Researcher: The target is the phage XkdN-like tail assembly chaperone protein, TAC, from Eubacteriales. Its sequence is: MSKKLTIKELLAQKEQLKNKKAKVVDLYIESLDAEIAVVTPSTSIILEAQAEGERDAVRADTYLIFNSVKEPNLKDVELQKAYGCVEPLDIVEKIFLPGEISSIASEIMKLAGYGSVVSRAGKEVKN

The starting design is a 63-residue minibinder: QSALLRRFLARFDPDIVERAARRKPREIREFLEEAEEALEQGAFLFYYFRFNEILEQVEEEEQ

Structure prediction before any mutation:
């Protein structure tokens, strides 16, 4: 049986909750046999990515990924040059396979709390 | 049904998805067919928000 959240708990957890929202998560990329580190995107990054998607749906994902990956530094000038990027976002499609782009974007949005993360009490939470 | 589509659908409450599919079966089927292809091309976010809008509309119409 889950406990009810109290104001006392919220006051006690203030700094811990702030840190959880800023956490870094590692994602394993099979084609690269390596991990990338992603962070929870801000609301403004999500809205900007959605706006990019109105012109080109893939650009929404590439924008989100470009601005949410902490390691490696996708903005690195030498990396951009080596991969022949015309614009900074190009790096995402040059590094990741299309299905990986969709999967990485999905994981990033899950970090931001999107999806089935809230349910009525007593109902089994879906994966 | 692809693994990408299953992961996509896992981001939504299955009860709401089922109700939407019953209320608007052709719209939901056609959307998910398009979404599956788009997910394979690296286009998750646009279809995530579009589907969320569709599900919200179904819930609003049920009130």

Where does it sit on the target?

Modeller: All the structures and outcomes here come from computation, not experiment. The binder's fourth helix lays Phe44, Leu45, Phe46, Tyr48 and Phe49 against a largely nonpolar target patch that includes Ile46, Ala57, Ala60, Ala105, Met109 and Tyr114. The target's Asp61, Ser102 and Ser116 hydrogen-bond to the binder's backbone, while Arg11, on the binder's first helix, reaches target Glu107 and Lys110.

Researcher: In the first trial, would the binder mutation Tyr48Met change predicted binding relative to the starting design?

Modeller: Yes, predicted binding is far weaker. Tyr48 rests against target Tyr114 and hydrogen-bonds to the backbone of target Gly115. With methionine, the binder cannot be placed reliably, which suggests that the ring, its hydroxyl or both matter.

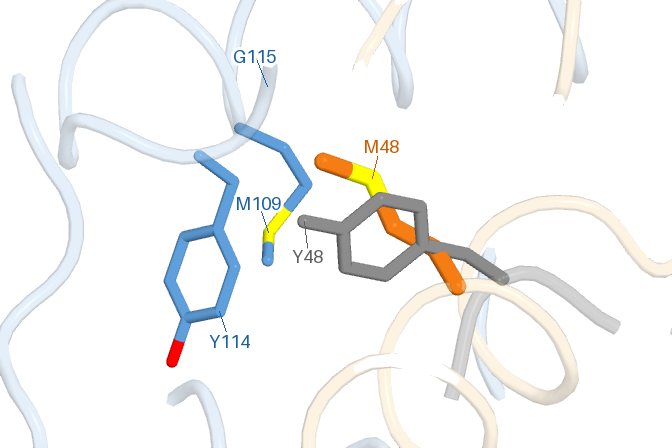
Tyr48Met is shown with the old side chain in gray, the new one in orange, and target Met109, Tyr114 and Gly115 in blue. In every panel, a dashed line is a polar contact in that particular model; a bond that most other predictions lack is treated as absent in the text.

Researcher: Compare a variant carrying Gln41Tyr and Tyr48Ile with the starting design. Which is expected to bind more tightly?

Modeller: The starting design, by a wide predicted margin. Gln41, in the binder's third helix, only grazes target Val58 and Pro98, while isoleucine removes the ring that meets target Tyr114. The variant has no dependable placement, and either mutation could contribute.

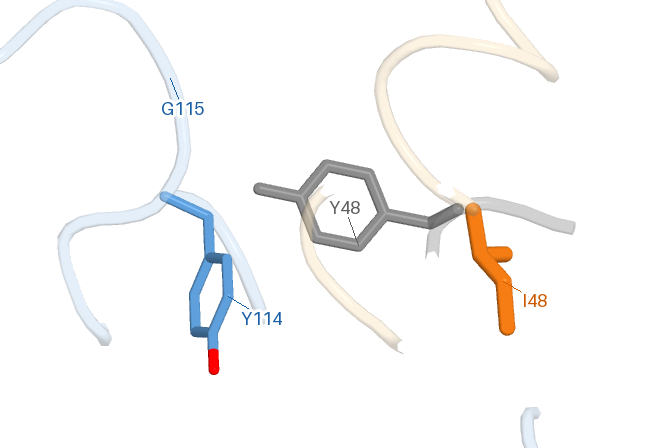
Tyr48Ile is shown beside target Tyr114 and Gly115.

Researcher: What do Phe46Leu and Phe49Tyr together do to the interaction?

Modeller: They are predicted to loosen it greatly. The binder's Phe46 lies on target Ala57, and its Phe49 nestles among target Ile46, Gln50, Met109 and Tyr114. An added hydroxyl may suit that mostly nonpolar pocket poorly, but the variant's position is uncertain and the two effects cannot be separated.

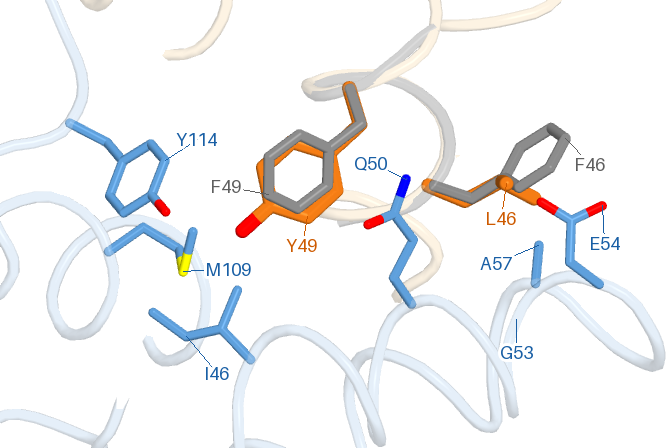
Phe46Leu and Phe49Tyr are overlaid on the earlier pose, near target Ile46, Gln50, Ala57, Met109 and Tyr114.

Researcher: Would Glu40His with Leu45Val make any difference?

Modeller: Yes, predicted binding is stronger, and both are carried forward in the best design so far. Position 40, in the binder's third helix, skims target Pro98 and Gly99 either way. Val45 gives up leucine's contacts with target Ala49 and Met109, sits against target Ala60 and Asp61, and keeps its backbone hydrogen bond to Asp61.

Elsewhere, binder Phe46 gains contact with target Gly53 and Glu54, and binder Tyr48 with target Met109, though binder Phe12 loses its backbone bond to target Ser116. The smaller valine may let the helix settle differently, but neither mutation can be credited alone.

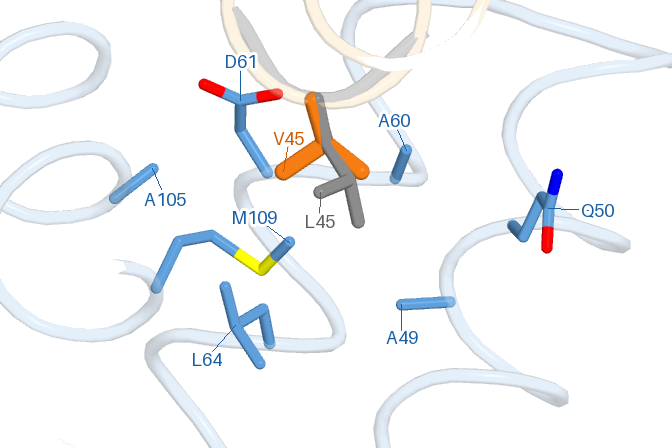
Leu45Val is shown among target Ala49, Ala60, Asp61 and Met109.

Researcher: Which is modelled to bind more tightly, a Phe49His variant or the best design so far?

Modeller: The best design so far is predicted to be much tighter. Histidine replaces the ring touching target Ile46, Gln50, Met109 and Tyr114 with a smaller, polar one, and no convincing complex emerges. This pocket appears to prefer a nonpolar ring.

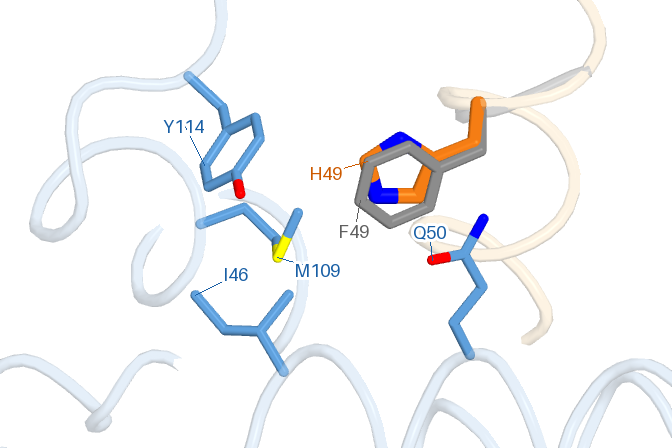
Phe49His is overlaid on the earlier pose, with target Ile46, Gln50, Met109 and Tyr114.

Researcher: Tell me what Phe44His does to the interaction.

Modeller: It sharply loosens the modelled interaction. Phe44 covers target Ser102, Ala105, Ser106 and Met109, and its backbone bonds to target Asp61. The variant cannot be positioned with confidence, perhaps because burying histidine's polar nitrogens is costly.

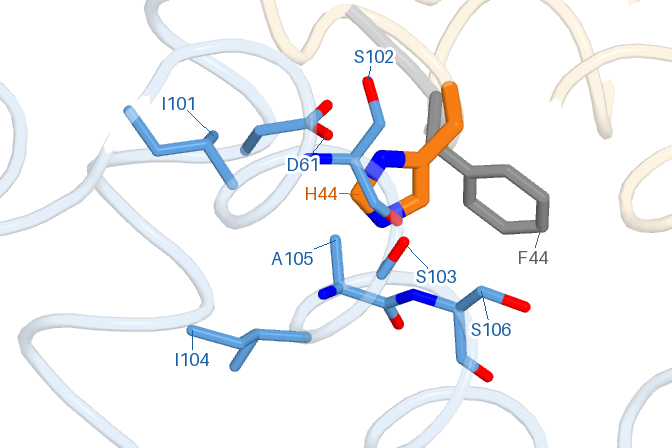
Phe44His is overlaid on the earlier pose, near target Asp61, Ser102, Ala105 and Ser106.

Researcher: Would Ala43Val leave the binder holding the target any differently?

Modeller: Yes, far more weakly in the prediction. Ala43, in the loop before the binder's fourth helix, tucks against target Ala57 and Val58, with a backbone hydrogen bond to target Ser102. Valine yields no trustworthy arrangement; its branched side chain may crowd the target or strain the loop.

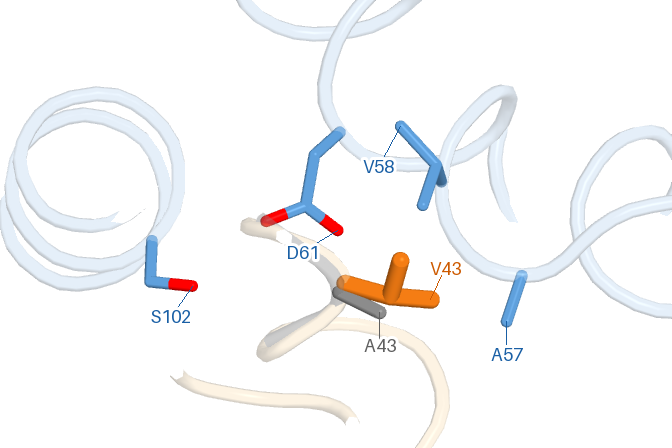
Ala43Val is overlaid on the earlier pose, with target Ala57, Val58, Asp61 and Ser102.

Researcher: Compare Phe44Leu with the best design so far. Which has tighter predicted binding?

Modeller: The prediction strongly favors the best design so far. Leucine keeps the backbone bond to target Asp61 and still touches target Ser102 and Ser106, but no longer reaches Ala105 or Met109. Being hydrophobic seems insufficient here without phenylalanine's size and shape.

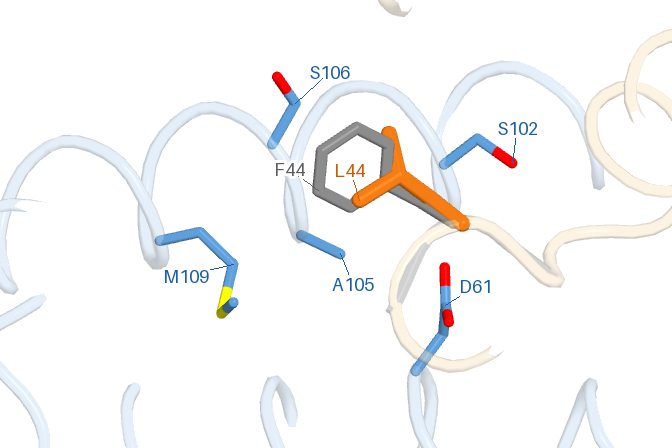
Phe44Leu is shown with target Asp61, Ser102, Ala105, Ser106 and Met109.

Researcher: What does Val45His do to the interaction?

Modeller: It is expected to loosen it severely. Val45 fits against target Ala60 and Asp61 while bonding to Asp61 through its backbone. Histidine leaves the binding arrangement unresolved, and a polar ring plausibly fits badly in a space that accepts valine or leucine.

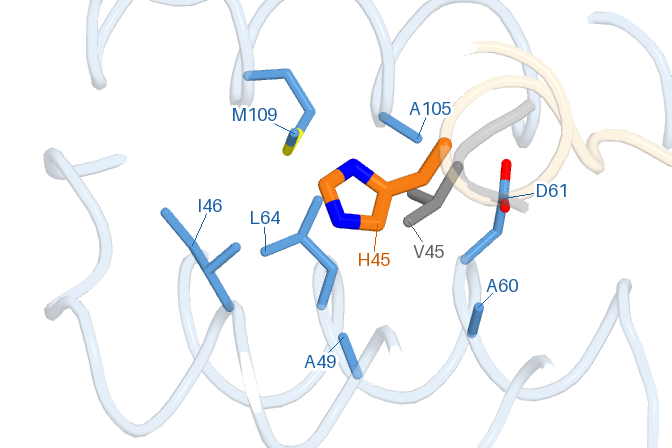
Val45His is overlaid on the earlier pose, among target Ala49, Ala60, Asp61, Leu64 and Met109.

Researcher: Would Gln41Thr alter predicted binding?

Modeller: Yes, it is predicted to be weaker. Threonine, like glutamine, only brushes target Val58 and Pro98, and binder Val45 even gains contact with target Met109. The contacts don't explain the decline.

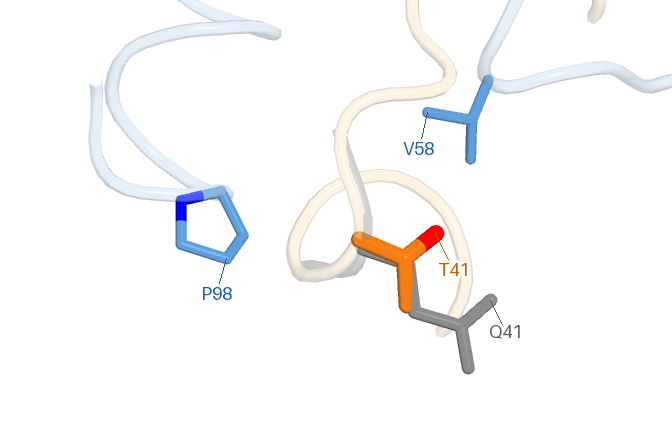
Gln41Thr is shown beside target Val58 and Pro98.

Researcher: Set Gly42Arg with Phe44Lys against the best design so far. Which is expected to bind more tightly?

Modeller: The best design so far, by a large computed margin. The binder's loop residue Gly42 lightly borders target Val58, Asp61, Pro98, Ile101 and Ser102, so arginine may lack room. Lysine puts a charge where Phe44 covers target Ala105 and Met109. Either could account for the lack of a reliable complex.

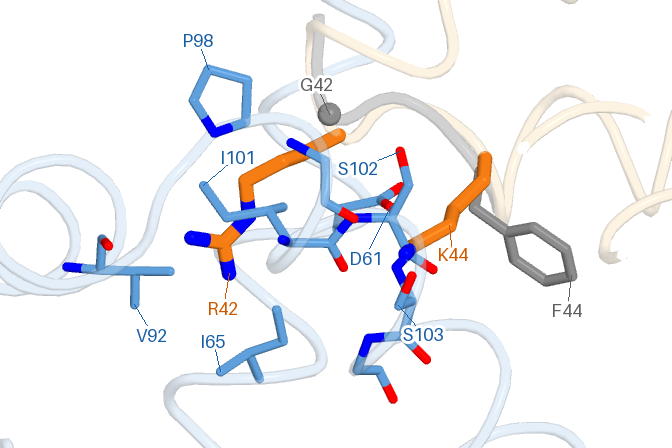
Gly42Arg and Phe44Lys are overlaid on the earlier pose, near target Asp61, Pro98, Ile101 and Ser102.

Researcher: How do Asp15Phe and Val45His together affect the interaction?

Modeller: They greatly loosen it in the prediction. Asp15, in the binder's second helix, hardly meets target Lys123, whereas Val45 sits directly on target Ala60 and Asp61. The variant has no clear placement. Val45His does that alone, so this trial says little about Asp15Phe.

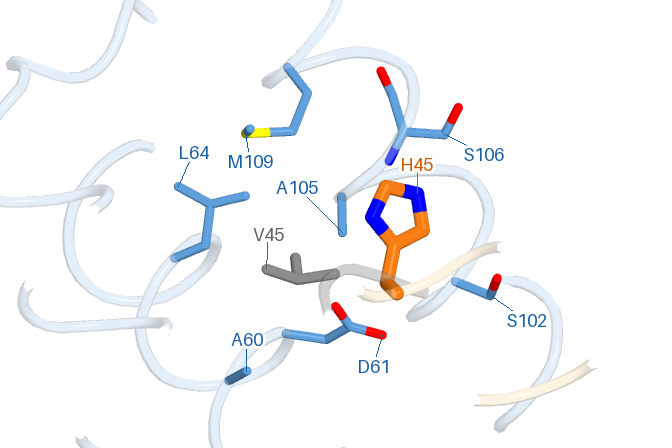
Val45His is shown with target Ala60, Asp61, Leu64 and Met109.

Researcher: Would Ala43Leu change how the binder holds the target?

Modeller: Yes, the predicted hold is much weaker. Leucine retains the contacts with target Ala57 and Val58 and the backbone bond to target Ser102. However, binder Arg11 loses its salt bridge to target Glu107, binder Phe46 leaves target Glu54, and binder Arg7 trades a hydrogen bond to target Ser103 for contact with Ser106. Together with Ala43Val, this suggests that extra bulk here disturbs the binder's seating.

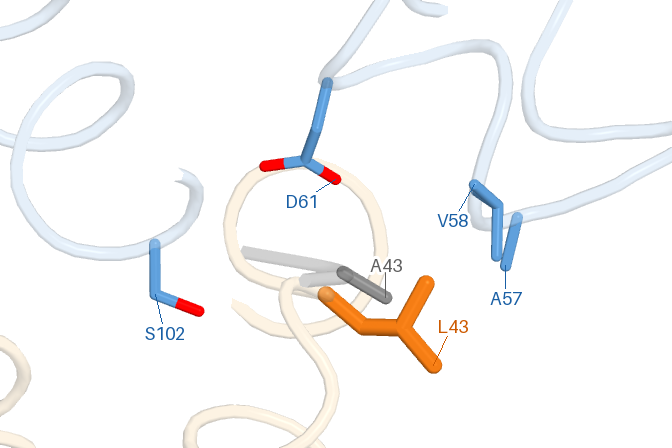
Ala43Leu is shown with target Ala57, Val58, Asp61 and Ser102.

Researcher: Between Phe46Lys and the best design so far, which is modelled as tighter?

Modeller: The Phe46Lys variant is predicted to be tighter and becomes the best design so far. Lysine stays against target Ala57 but drops the ring's contacts with target Gly53 and Glu54. A positive charge may suit the neighborhood of that glutamate, although no salt bridge appears.

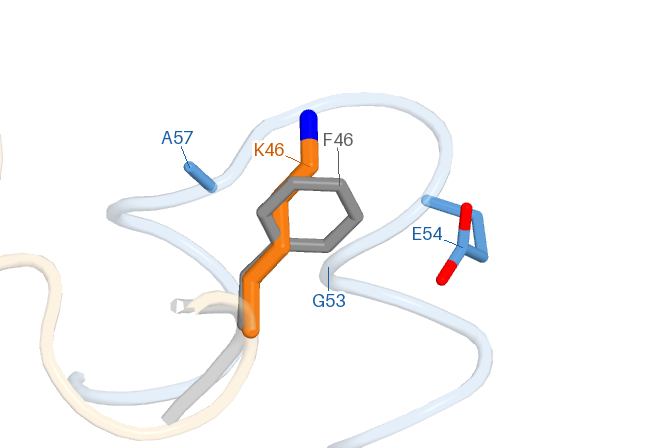
Phe46Lys is shown beside target Gly53, Glu54 and Ala57.

Researcher: Say what Arg11Phe does to the interaction.

Modeller: It tightens the predicted interaction and is carried forward. Arginine has a hydrogen bond to target Ser106 and a salt bridge to target Glu107, but lies against the like charge of target Lys110. Phenylalanine spreads over target Ser106, Lys110, Tyr114 and Gly115, keeping and adding to the backbone hydrogen bonding with target Ser116.

Binder Arg7 takes over the salt bridge, while binder Tyr48 loses contact with target Gly115. Broader packing and less charge repulsion may explain the gain.

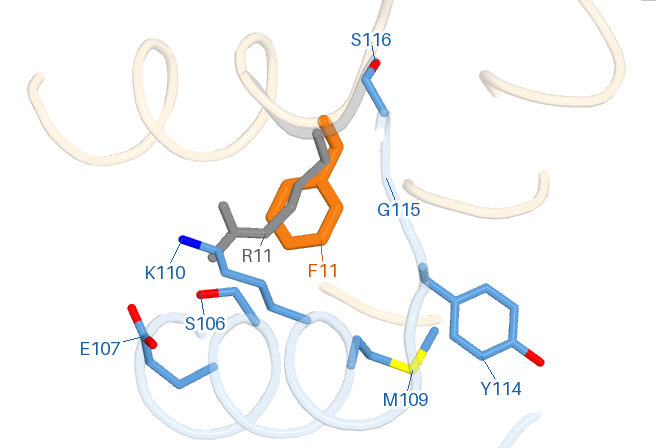
Arg11Phe is shown among target Ser106, Glu107, Lys110, Tyr114, Gly115 and Ser116.

Researcher: Would Gln41Phe bind any differently from the best design so far in the model?

Modeller: Yes, modelled binding is far weaker. The ring, like glutamine, scarcely reaches target Val58 and Pro98. Binder Ala43 loses contact with target Val58 but gains a backbone bond to target Asp61; binder Gly42 gains one to target Ser102, and binder Arg7 meets target Ser106. The loop may shift, but these contacts don't explain so large a loss.

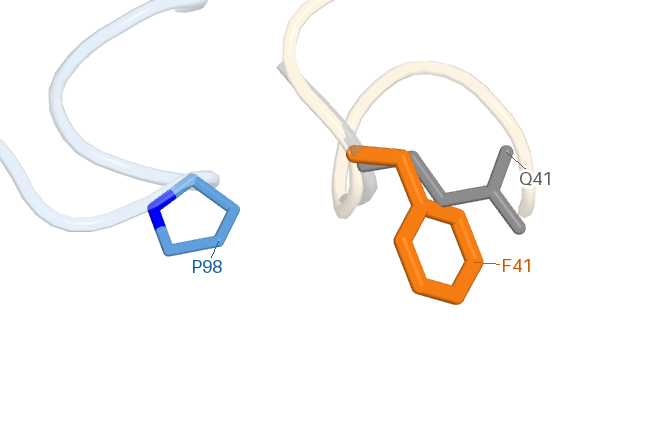
Gln41Phe is shown beside target Pro98.

Researcher: Compare Lys46Arg with the best design so far. Which is predicted to be tighter?

Modeller: Neither; the predictions look equivalent, so lysine stays. Arginine keeps the contact with target Ala57 and adds a salt bridge to target Glu54. Binder Arg7 also touches target Ser106, and binder Ala43 gains a backbone bond to target Ser102. The salt bridge may only repay the cost of displacing water and ordering a flexible side chain.

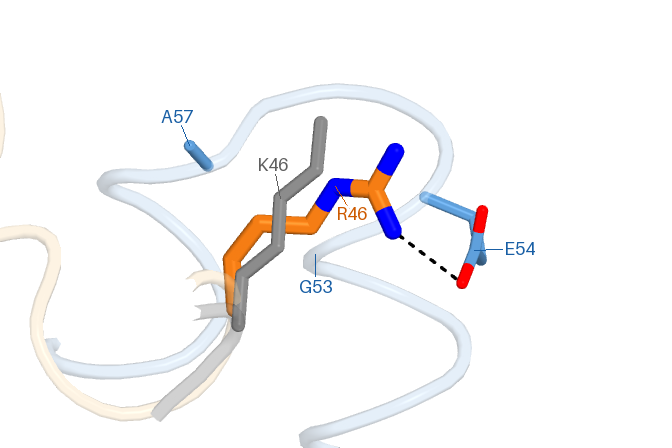
Lys46Arg is shown with target Gly53, Glu54 and Ala57.

Researcher: What does Asp13Asn do to the interaction?

Modeller: Nothing notable; the predicted interaction holds, and aspartate stays. This binder loop residue goes from a glancing contact with target Ser116 to a backbone hydrogen bond with it. Removing the charge and gaining that bond seem to have little net effect.

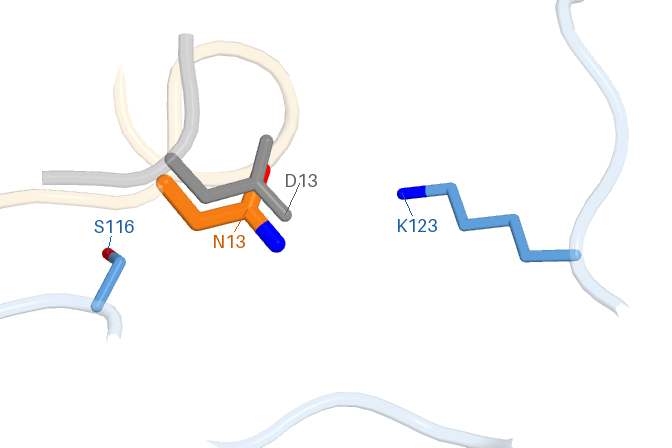
Asp13Asn is shown near target Ser116 and Lys123.

Researcher: Would Gln41Gly make a difference?

Modeller: No, predicted binding is essentially unchanged, and glutamine stays. Both residues make only marginal contact with target Val58 and Pro98. The glutamine side chain appears dispensable, so the losses with threonine and phenylalanine may reflect awkward branching or bulk beside the loop.

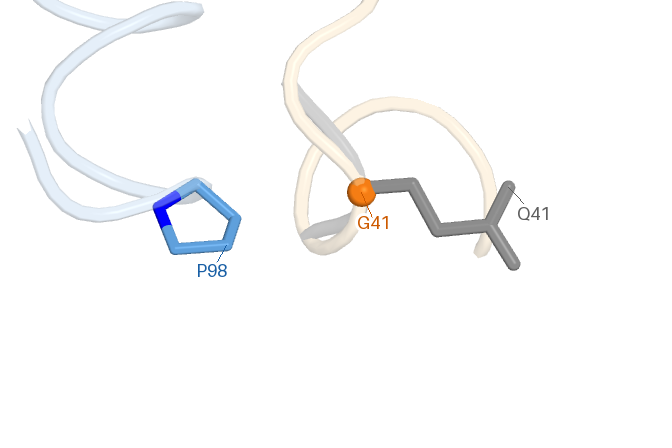
Gln41Gly is shown beside target Pro98.

Researcher: Which design is best overall?

Modeller: The one carrying Arg11Phe, Glu40His, Leu45Val and Phe46Lys. It is predicted to bind far better than the starting design, and its interface is modelled with confidence. Its sequence is: QSALLRRFLAFFDPDIVERAARRKPREIREFLEEAEEALHQGAFVKYYFRFNEILEQVEEEEQ

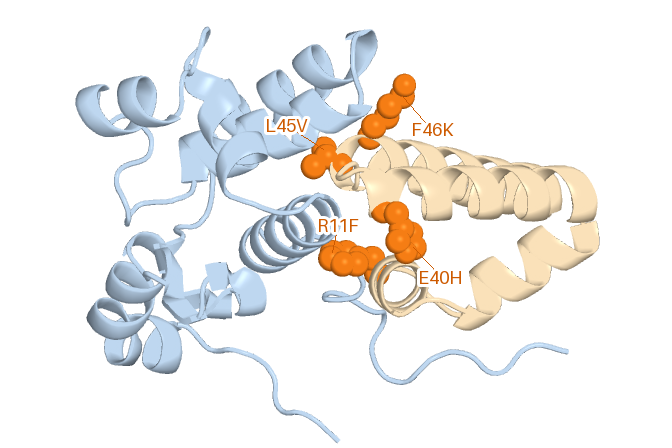
The whole final complex is shown with the target in pale blue, the binder in pale orange, and side chains that differ from the start as orange spheres.

Researcher: What does this target want from a binder?

Modeller: The predictions favor an aromatic core on the binder: Phe44 over target Ala105 and Met109, Tyr48 against target Met109 and Tyr114, and Phe49 among target Ile46, Gln50, Met109 and Tyr114. Binder Phe11 extends that surface toward target Lys110 and Gly115, while binder Arg7 pairs with target Glu107.

They also favor a small alanine at binder position 43, an aliphatic residue at 45, and lysine or arginine at 46. Valine's advantage at 45 is seen only alongside His40. Backbone hydrogen bonds tie binder Phe44 and Val45 to target Asp61, binder Leu39 to target Ser102, and binder Phe11 to target Ser116.

The predictions argue against replacing the binder's rings at 44, 48 and 49 with smaller or more polar groups, enlarging 43, putting histidine at 45, or putting threonine or phenylalanine at 41. An extra hydrogen bond or salt bridge at the rim does not by itself promise tighter predicted binding.